The target was the endoribonuclease YoeB from Aerococcaceae: MKIHWSRRAVIEREYWKEHNPKVYDKLYQLLGAIKETPYQGLGKREALKFDLSGYWSRRLTRQDRLVYRVTDQAIEVLSCKYHY

The starting binder was a nanobody: EVQLVESGGGLVQPGGSLRLSCAASGFTFSDALMYWVRQAPGKGLEWVSEIFGDGYYIKYADSVEGRFTISRDNAKNTLYLQMNSLRPEDTAVYYCAKLNLGPEDGKRAGSSRGQGTLVTVSS

This is the structural model for those sequences.
Amino acid sequence: MKIHWSRRAVIEREYWKEHNPKVYDKLYQLLGAIKETPYQGLGKREALKFDLSGYWSRRLTRQDRLVYRVTDQAIEVLSCKYHY
Amino acid sequence: EVQLVESGGGLVQPGGSLRLSCAASGFTFSDALMYWVRQAPGKGLEWVSEIFGDGYYIKYADSVEGRFTISRDNAKNTLYLQMNSLRPEDTAVYYCAKLNLGPEDGKRAGSSRGQGTLVTVSS
């Protein structure tokens, strides 16, 4: 499963890499966990019933979230910095 | 308070065009993923199109790609849907929606949605 980054997510990822490597490491830890259980134990069909956009979030810091969607081919990362 | 107010719906003949607008308030519009969903008579909700950031992230449902164009004006806090080459199956109430991230970790995102604007495509 590939990871596709929005333009904003790339900028934010590189910010973490440069300014807070621990958050950068956690970001990839979370992406690894998402690859293992993309829908947190729900089936793909059941997961899509809750919101048509299909987006999820995971906390990175007190103020920042990893916002993503899972498709058949990829994890699409929308953003990974700031409170949304 | 998040408010989303759609406008621009109406009756149009097949092959015609309409432009929908959505006035947004109560949140930082430029930071939000915004999208359109529609509900045809007697049917469930169908996701139509989404836009994020300054407009470099745009997606369309297969059923509308090439005919509809989503856009936003962050200075006016307004989301748009230009609908061209309209077909009778595009008849629906169209809703503007904003992605909401709940406060809790690991939760599915929700949405805020306006009250909708009716588009009728008929001869």

All structures and effects on binding described here came from a structure prediction model, not from laboratory experiments. Residues are numbered sequentially along each chain rather than by an antibody scheme.

The site on YoeB spanned several strands and the neighboring loops and helices. It offered hydrophobic surface at L52, Y55, V67 and L78, positive charge at R7, R8, R58, R59, R65 and R69, and negative charge at D51 and E76. The nanobody's first two binding loops, CDR1 and CDR2, covered the region around target R8, Y55 and L78. CDR3 ran along the target backbone at Y55 and S57, while framework residues enclosed target L52.

Each step made one or two replacements in the incumbent, the best design up to that point, and was judged against it.

## Step 1: G53W and R108W

Binder G53 in CDR2 only grazed target R8, while R108 in CDR3 lay against target A47, F50 and W56. With tryptophan at both positions, the variant ranked worse and was dropped. It had no reliable pose from which to read new contacts. Either large ring may have been hard to accommodate.

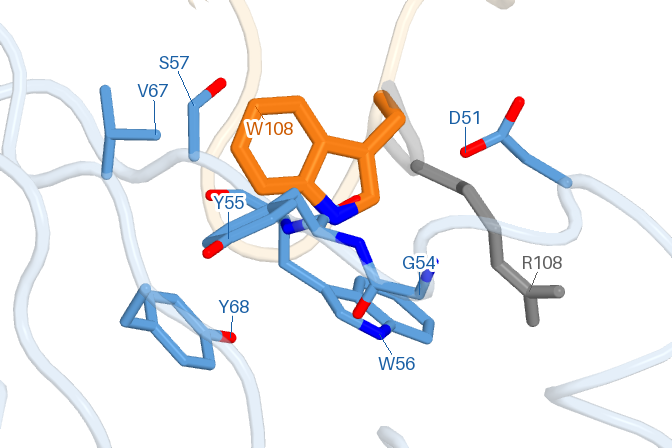
R108W, with the variant overlaid on the earlier design's pose near target D51, Y55 and W56, shows the old side chain in gray, the new in orange and target residues in blue. The close-ups each come from a single predicted structure, whose polar contacts are dashed; the discussion ignores those that don't recur across predictions.

## Step 2: Y56Q and R108F

Binder Y56 in CDR2 rested on target R7 and hydrogen-bonded to it, and binder R108 covered target A47, F50 and W56. The pair of replacements was predicted to be harmless but no improvement, so the incumbent stayed. Binder Q56 still leaned on target R7 without the hydrogen bond, and F108 only brushed target F50. Neither original side chain seemed essential, although opposing effects could have cancelled.

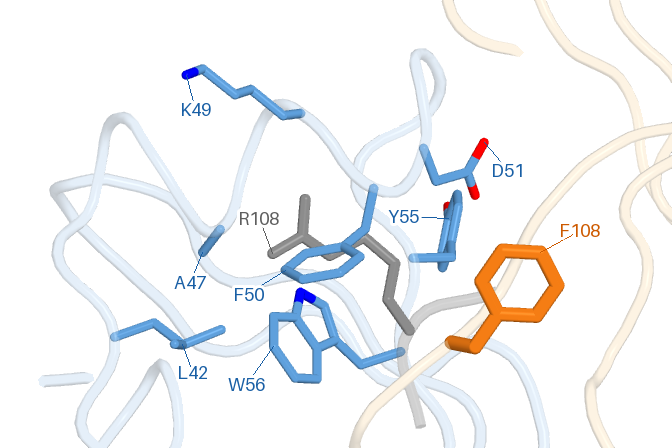
R108F is shown beside target A47, F50 and W56.

## Step 3: D31E and Y35E

In CDR1, D31 formed a salt bridge with target R8, and Y35 hydrogen-bonded to target D51 while touching target S53. Predicted affinity decreased when both became glutamate, and neither was kept. The new contacts were uncertain. A carboxylate near target D51 could have been repelled, or the longer acid at position 31 could have misaligned the salt bridge.

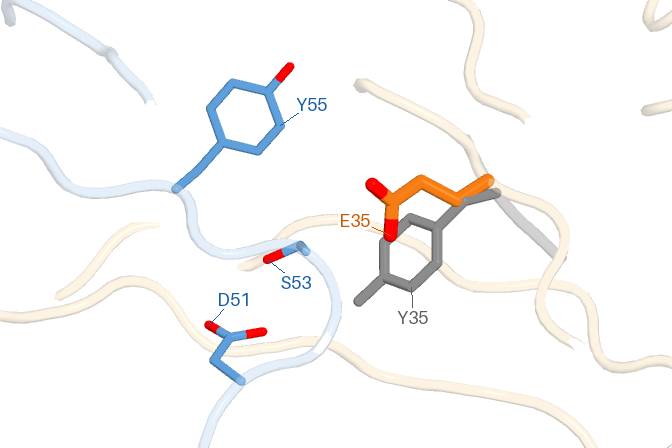
Y35E is shown with target D51, S53 and Y55.

## Step 4: F52I and L101F

Binder F52 in CDR2 sat against target R8, L78 and S79, and L101 in CDR3 against target V67 and Y84. The variant scored below the incumbent and was set aside. Its placement was unresolved. Both positions stayed hydrophobic, which suggests a problem of shape, from losing one flat ring or adding the other.

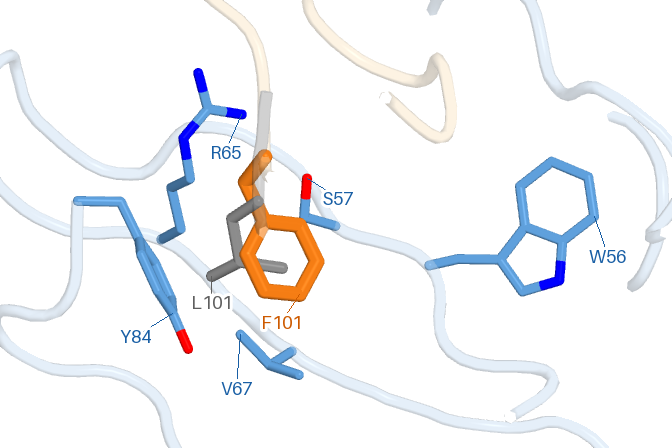
L101F appears among target R65, V67 and Y84.

## Step 5: L99F and A109Y

CDR3 residues L99 and A109 both touched target Y55, and A109 also made a backbone hydrogen bond with it. Together the replacements were predicted to be harmful and were discarded. No trustworthy pose emerged, but added aromatic bulk may have crowded target Y55 and disturbed the backbone pairing.

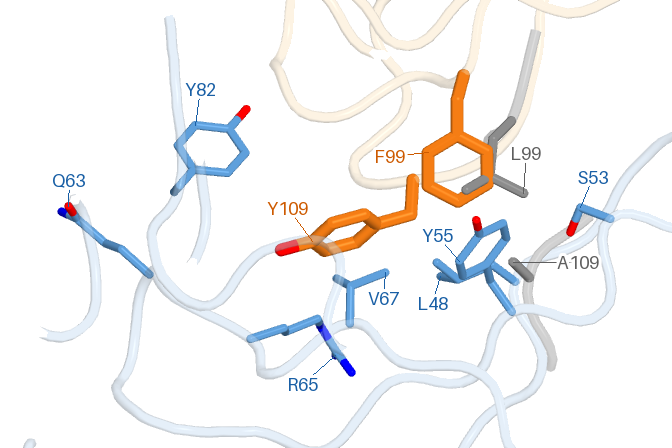
L99F and A109Y are drawn with target S53, Y55 and V67.

## Step 6: Y56W

This replacement enlarged the CDR2 tyrosine that lay on target R7 and hydrogen-bonded to it. The design ranked worse, so tyrosine remained. Tryptophan alone was responsible, though its contacts could not be assigned. Its larger ring may have fitted poorly, since glutamine had also given up the tyrosine's hydrogen bond in step 2 without an evident cost.

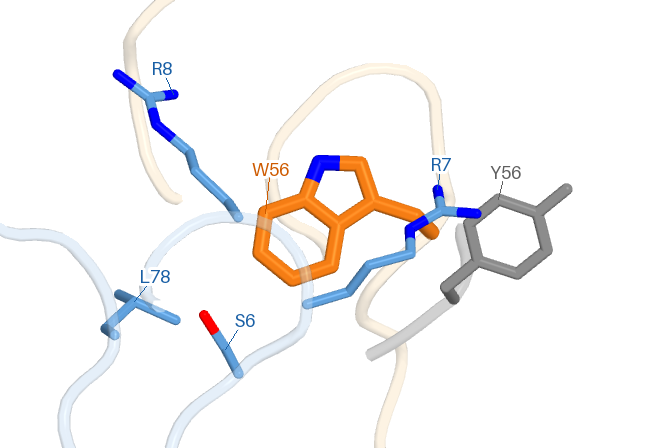
Y56W is shown near target S6, R7 and R8.

## Step 7: Y35S and D105E

Binder Y35 engaged target D51 and S53. In CDR3, D105 lay along target R58 and R59 and hydrogen-bonded to the latter's backbone. The replacements decreased predicted affinity, leaving the incumbent in place. With no dependable pose, either the loss of the ring at 35 or the lengthening of the acid at 105 was a plausible cause.

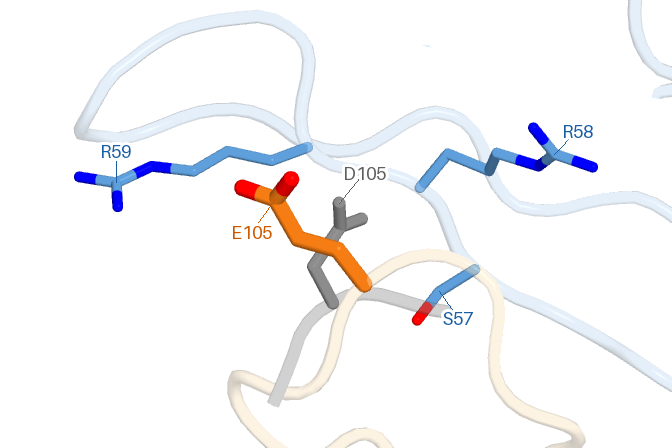
D105E is drawn beside target S57, R58 and R59.

## Step 8: E104D and R108L

In CDR3, E104 made only glancing contact with target S57 and R65, while R108 rested on target A47, F50 and W56. The variant scored about level with the incumbent and was not adopted. Its contacts were uncertain, but the result again suggested that binder position 108 did not need a positive charge.

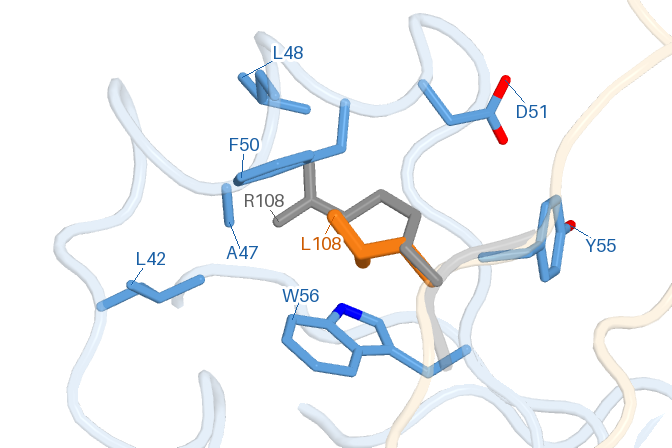
R108L appears with target A47, F50 and W56.

## Step 9: L33F and G102Q

Binder L33 in CDR1 nestled against target Y55 and L78, and the backbone of G102 in CDR3 hydrogen-bonded to target R65. This combination ranked worse and was dropped. The model could not place it reliably. Phenylalanine might have overfilled its space, or glutamine might have restricted a loop shape that glycine allowed.

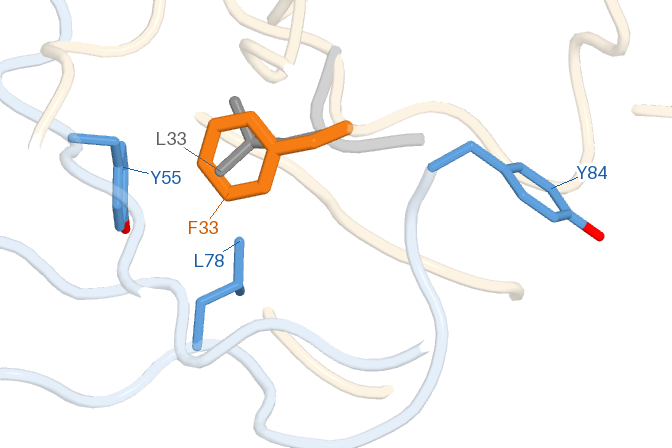
L33F is shown with target Y55, L78 and Y84.

## Step 10: L33F

Here the binder leucine touching target Y55 and L78 was replaced on its own. Predicted affinity decreased, and leucine stayed. Although the pose was again uncertain, this isolated L33F as sufficient for a loss, probably because the rigid ring needed more room. It left the effect of G102Q unknown.

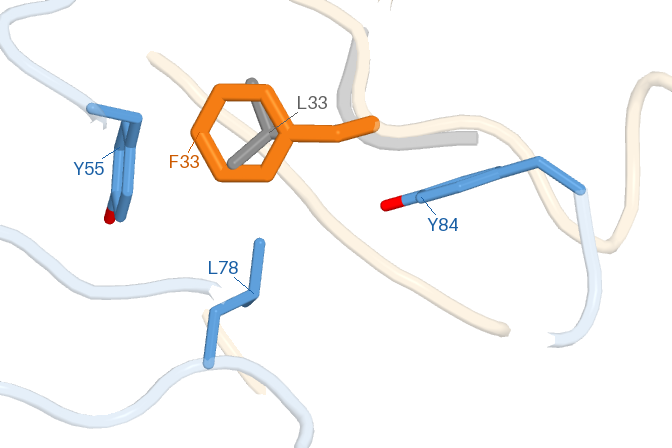
L33F is drawn against target Y55, L78 and Y84.

## Step 11: Y35F and F52Y

One replacement removed the hydroxyl from binder Y35, the hydrogen-bond partner of target D51. The other added a hydroxyl to binder F52, which touched target R8, L78 and S79. The variant ranked about the same, and the incumbent was retained. No firm contacts could be read. Set beside steps 3, 4 and 7, this hinted that the rings mattered more than the hydroxyls, though all of those steps involved paired replacements.

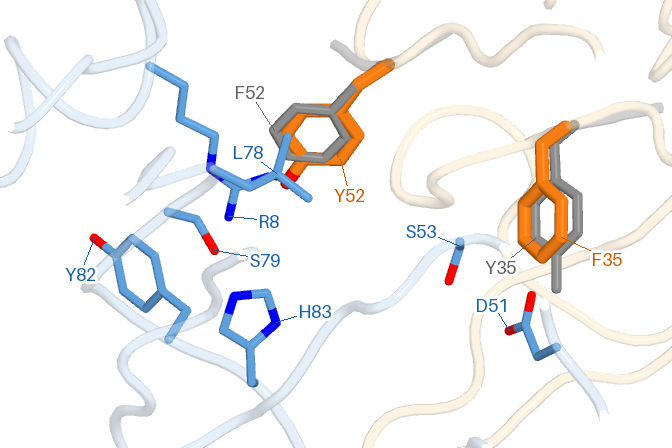
F52Y and Y35F appear with target R8, D51, S53 and L78.

## Step 12: Y56D

Aspartate took the place of the CDR2 tyrosine that contacted and hydrogen-bonded to target R7. The variant scored above the incumbent and succeeded it. Binder D56 still lay against target R7, without the hydrogen bond. Nearby, binder Y57 gained contact with target S6, and binder K59 was no longer close to the like-charged target R69. A small acid plausibly suited the positive surroundings of target R7 and R8, although no salt bridge was modelled for it.

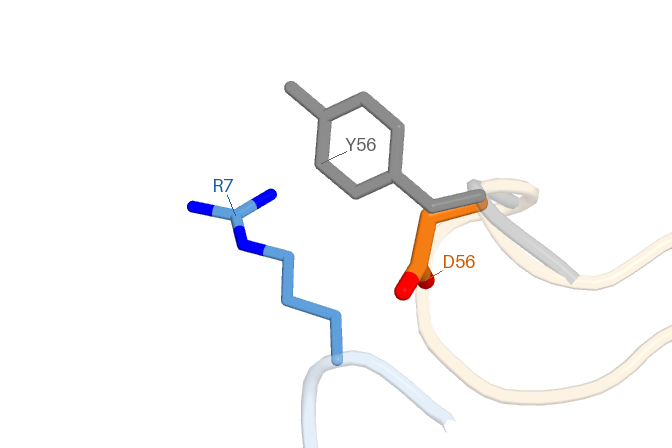
Y56D is shown next to target R7.

## Step 13: Y57D and L101V

In the new incumbent, CDR2 residue Y57 touched target S6 and L78 and hydrogen-bonded to target Y55, R69 and E76. Binder L101 now lay on target V67 and H83. The pair was predicted to be helpful, and both replacements were carried forward.

Binder D57 kept only target S6 among those partners but added a hydrogen bond to the backbone of target R7, while binder V101 settled against target R65 and V67. In CDR3, P103 reached target Y84, the E104 backbone bonded to target S57, and G102 lost its bond to target R65. Binder K59 again approached target R69. The smaller valine may have let CDR3 seat better, or the added acid may have suited the basic surface; the step could not separate these.

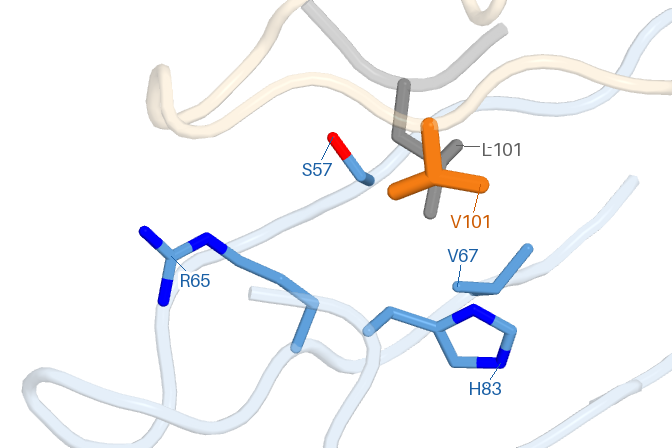
L101V is drawn with target R65, V67 and H83.

## Step 14: D57W and K107V

Binder D57 touched target S6 and bonded to the backbone of target R7, while K107 in CDR3 paired backbone to backbone with target S57. Predicted affinity increased, making this variant the incumbent.

Binder W57 spread across target W5, S6, E76 and L78 and hydrogen-bonded to target Y55. Binder D56 took over the bond to the target R7 backbone, and binder K59 moved clear of target R69. Binder V107 kept the backbone pairing. Tryptophan's broad packing was the most visible explanation, but valine favors extended backbones and may also have contributed.

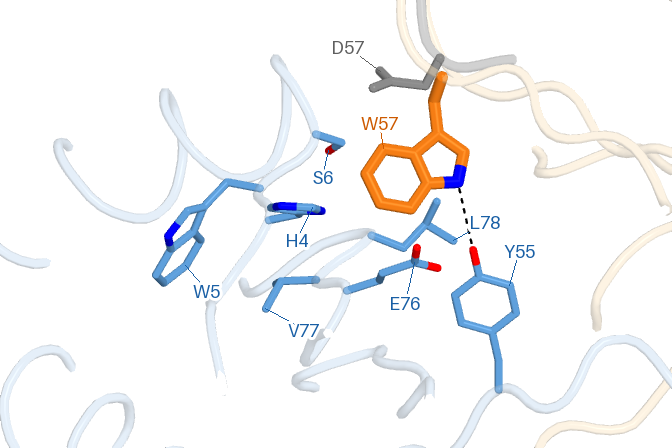
D57W is shown among target W5, S6, Y55, E76 and L78.

## Step 15: D31G and D105E

Binder D31 formed a salt bridge with target R8. Binder D105 by now had one with target R58, alongside its hydrogen bond to the target R59 backbone. The variant ranked worse, so both aspartates stayed. Binder G31 made only a backbone hydrogen bond to target R8, and E105 still touched target R58 and R59 but lost its polar bonds. The missing salt bridges were a likely cause, with each one's share unknown.

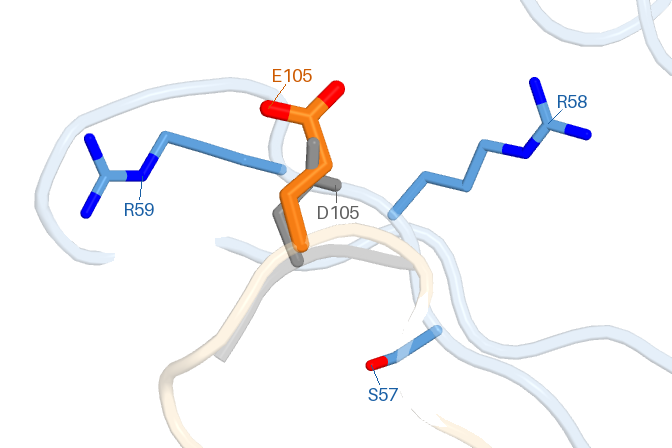
D105E appears alongside target S57, R58 and R59.

## Step 16: E104D

This replacement shortened a CDR3 residue whose backbone hydrogen-bonded to target S57. Predicted affinity was essentially unchanged, and the incumbent stood. Binder D104 kept that bond, although binder V101 lost touch with target Y82. An interaction made through the backbone probably depended little on side-chain length.

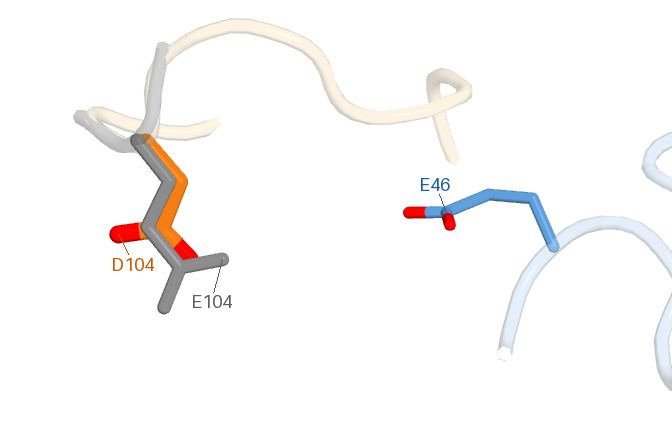
E104D is shown with target E46.

## Step 17: L99I

Binder L99, resting on target Y55, was exchanged for its isomer. The variant scored on a par with the incumbent and was not carried forward. Binder I99 still touched target Y55, while binder E104 lost its backbone bond to target S57. Similar size and hydrophobicity apparently sufficed here.

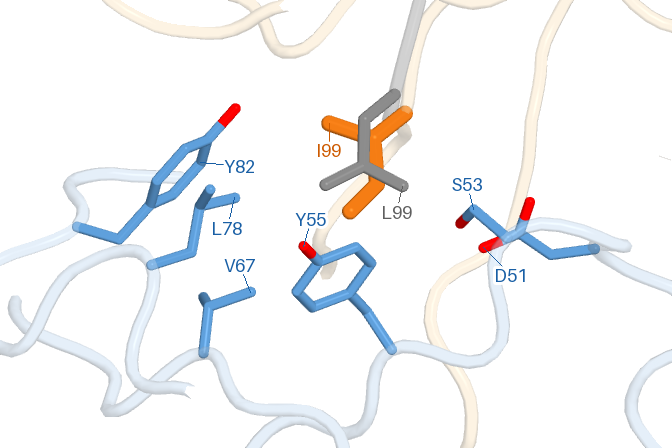
L99I is drawn near target S53, Y55 and V67.

## The final design

The best design came from step 14 and ranked far better than the start, from which it differed by Y56D, Y57W, L101V and K107V. Its interface was predicted with confidence.

Its sequence was: EVQLVESGGGLVQPGGSLRLSCAASGFTFSDALMYWVRQAPGKGLEWVSEIFGDGDWIKYADSVEGRFTISRDNAKNTLYLQMNSLRPEDTAVYYCAKLNVGPEDGVRAGSSRGQGTLVTVSS

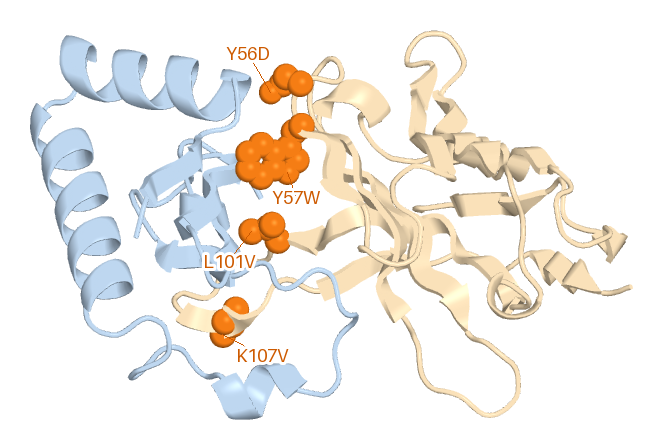
The whole final complex is shown with the target in pale blue, the binder in pale orange and the side chains that differ from the start as orange spheres.

## What this target wants from a binder

The predictions favored a closely fitted hydrophobic center over target Y55 and L78: leucine at binder position 33, an aromatic ring at 52, tryptophan at 57, and leucine or isoleucine at 99. Beside it, they favored a ring at binder 35 near target D51 and S53, and a compact valine at 101 against target V67. Support for W57, V101 and V107 came only from paired replacements.

Around that center, the predictions favored short acids facing arginines, with binder D31 at target R8, D56 at target R7 and D105 at target R58. Binder E50 and K59 formed salt bridges with target R69 and E76, respectively, and framework L45 and W47 covered target L52, but these were never varied. CDR3 held target Y55 and S57 largely through backbone bonds, and binder positions 104 and 108 tolerated some change.

The clearest things to avoid were larger aromatics at binder positions 33 and 56, each predicted to be harmful alone. Paired replacements also argued, less firmly, against adding bulky rings at 53, 99, 101 or 109, removing the rings at 35 or 52, and lengthening the aspartates at 31 or 105 or giving up their salt bridges.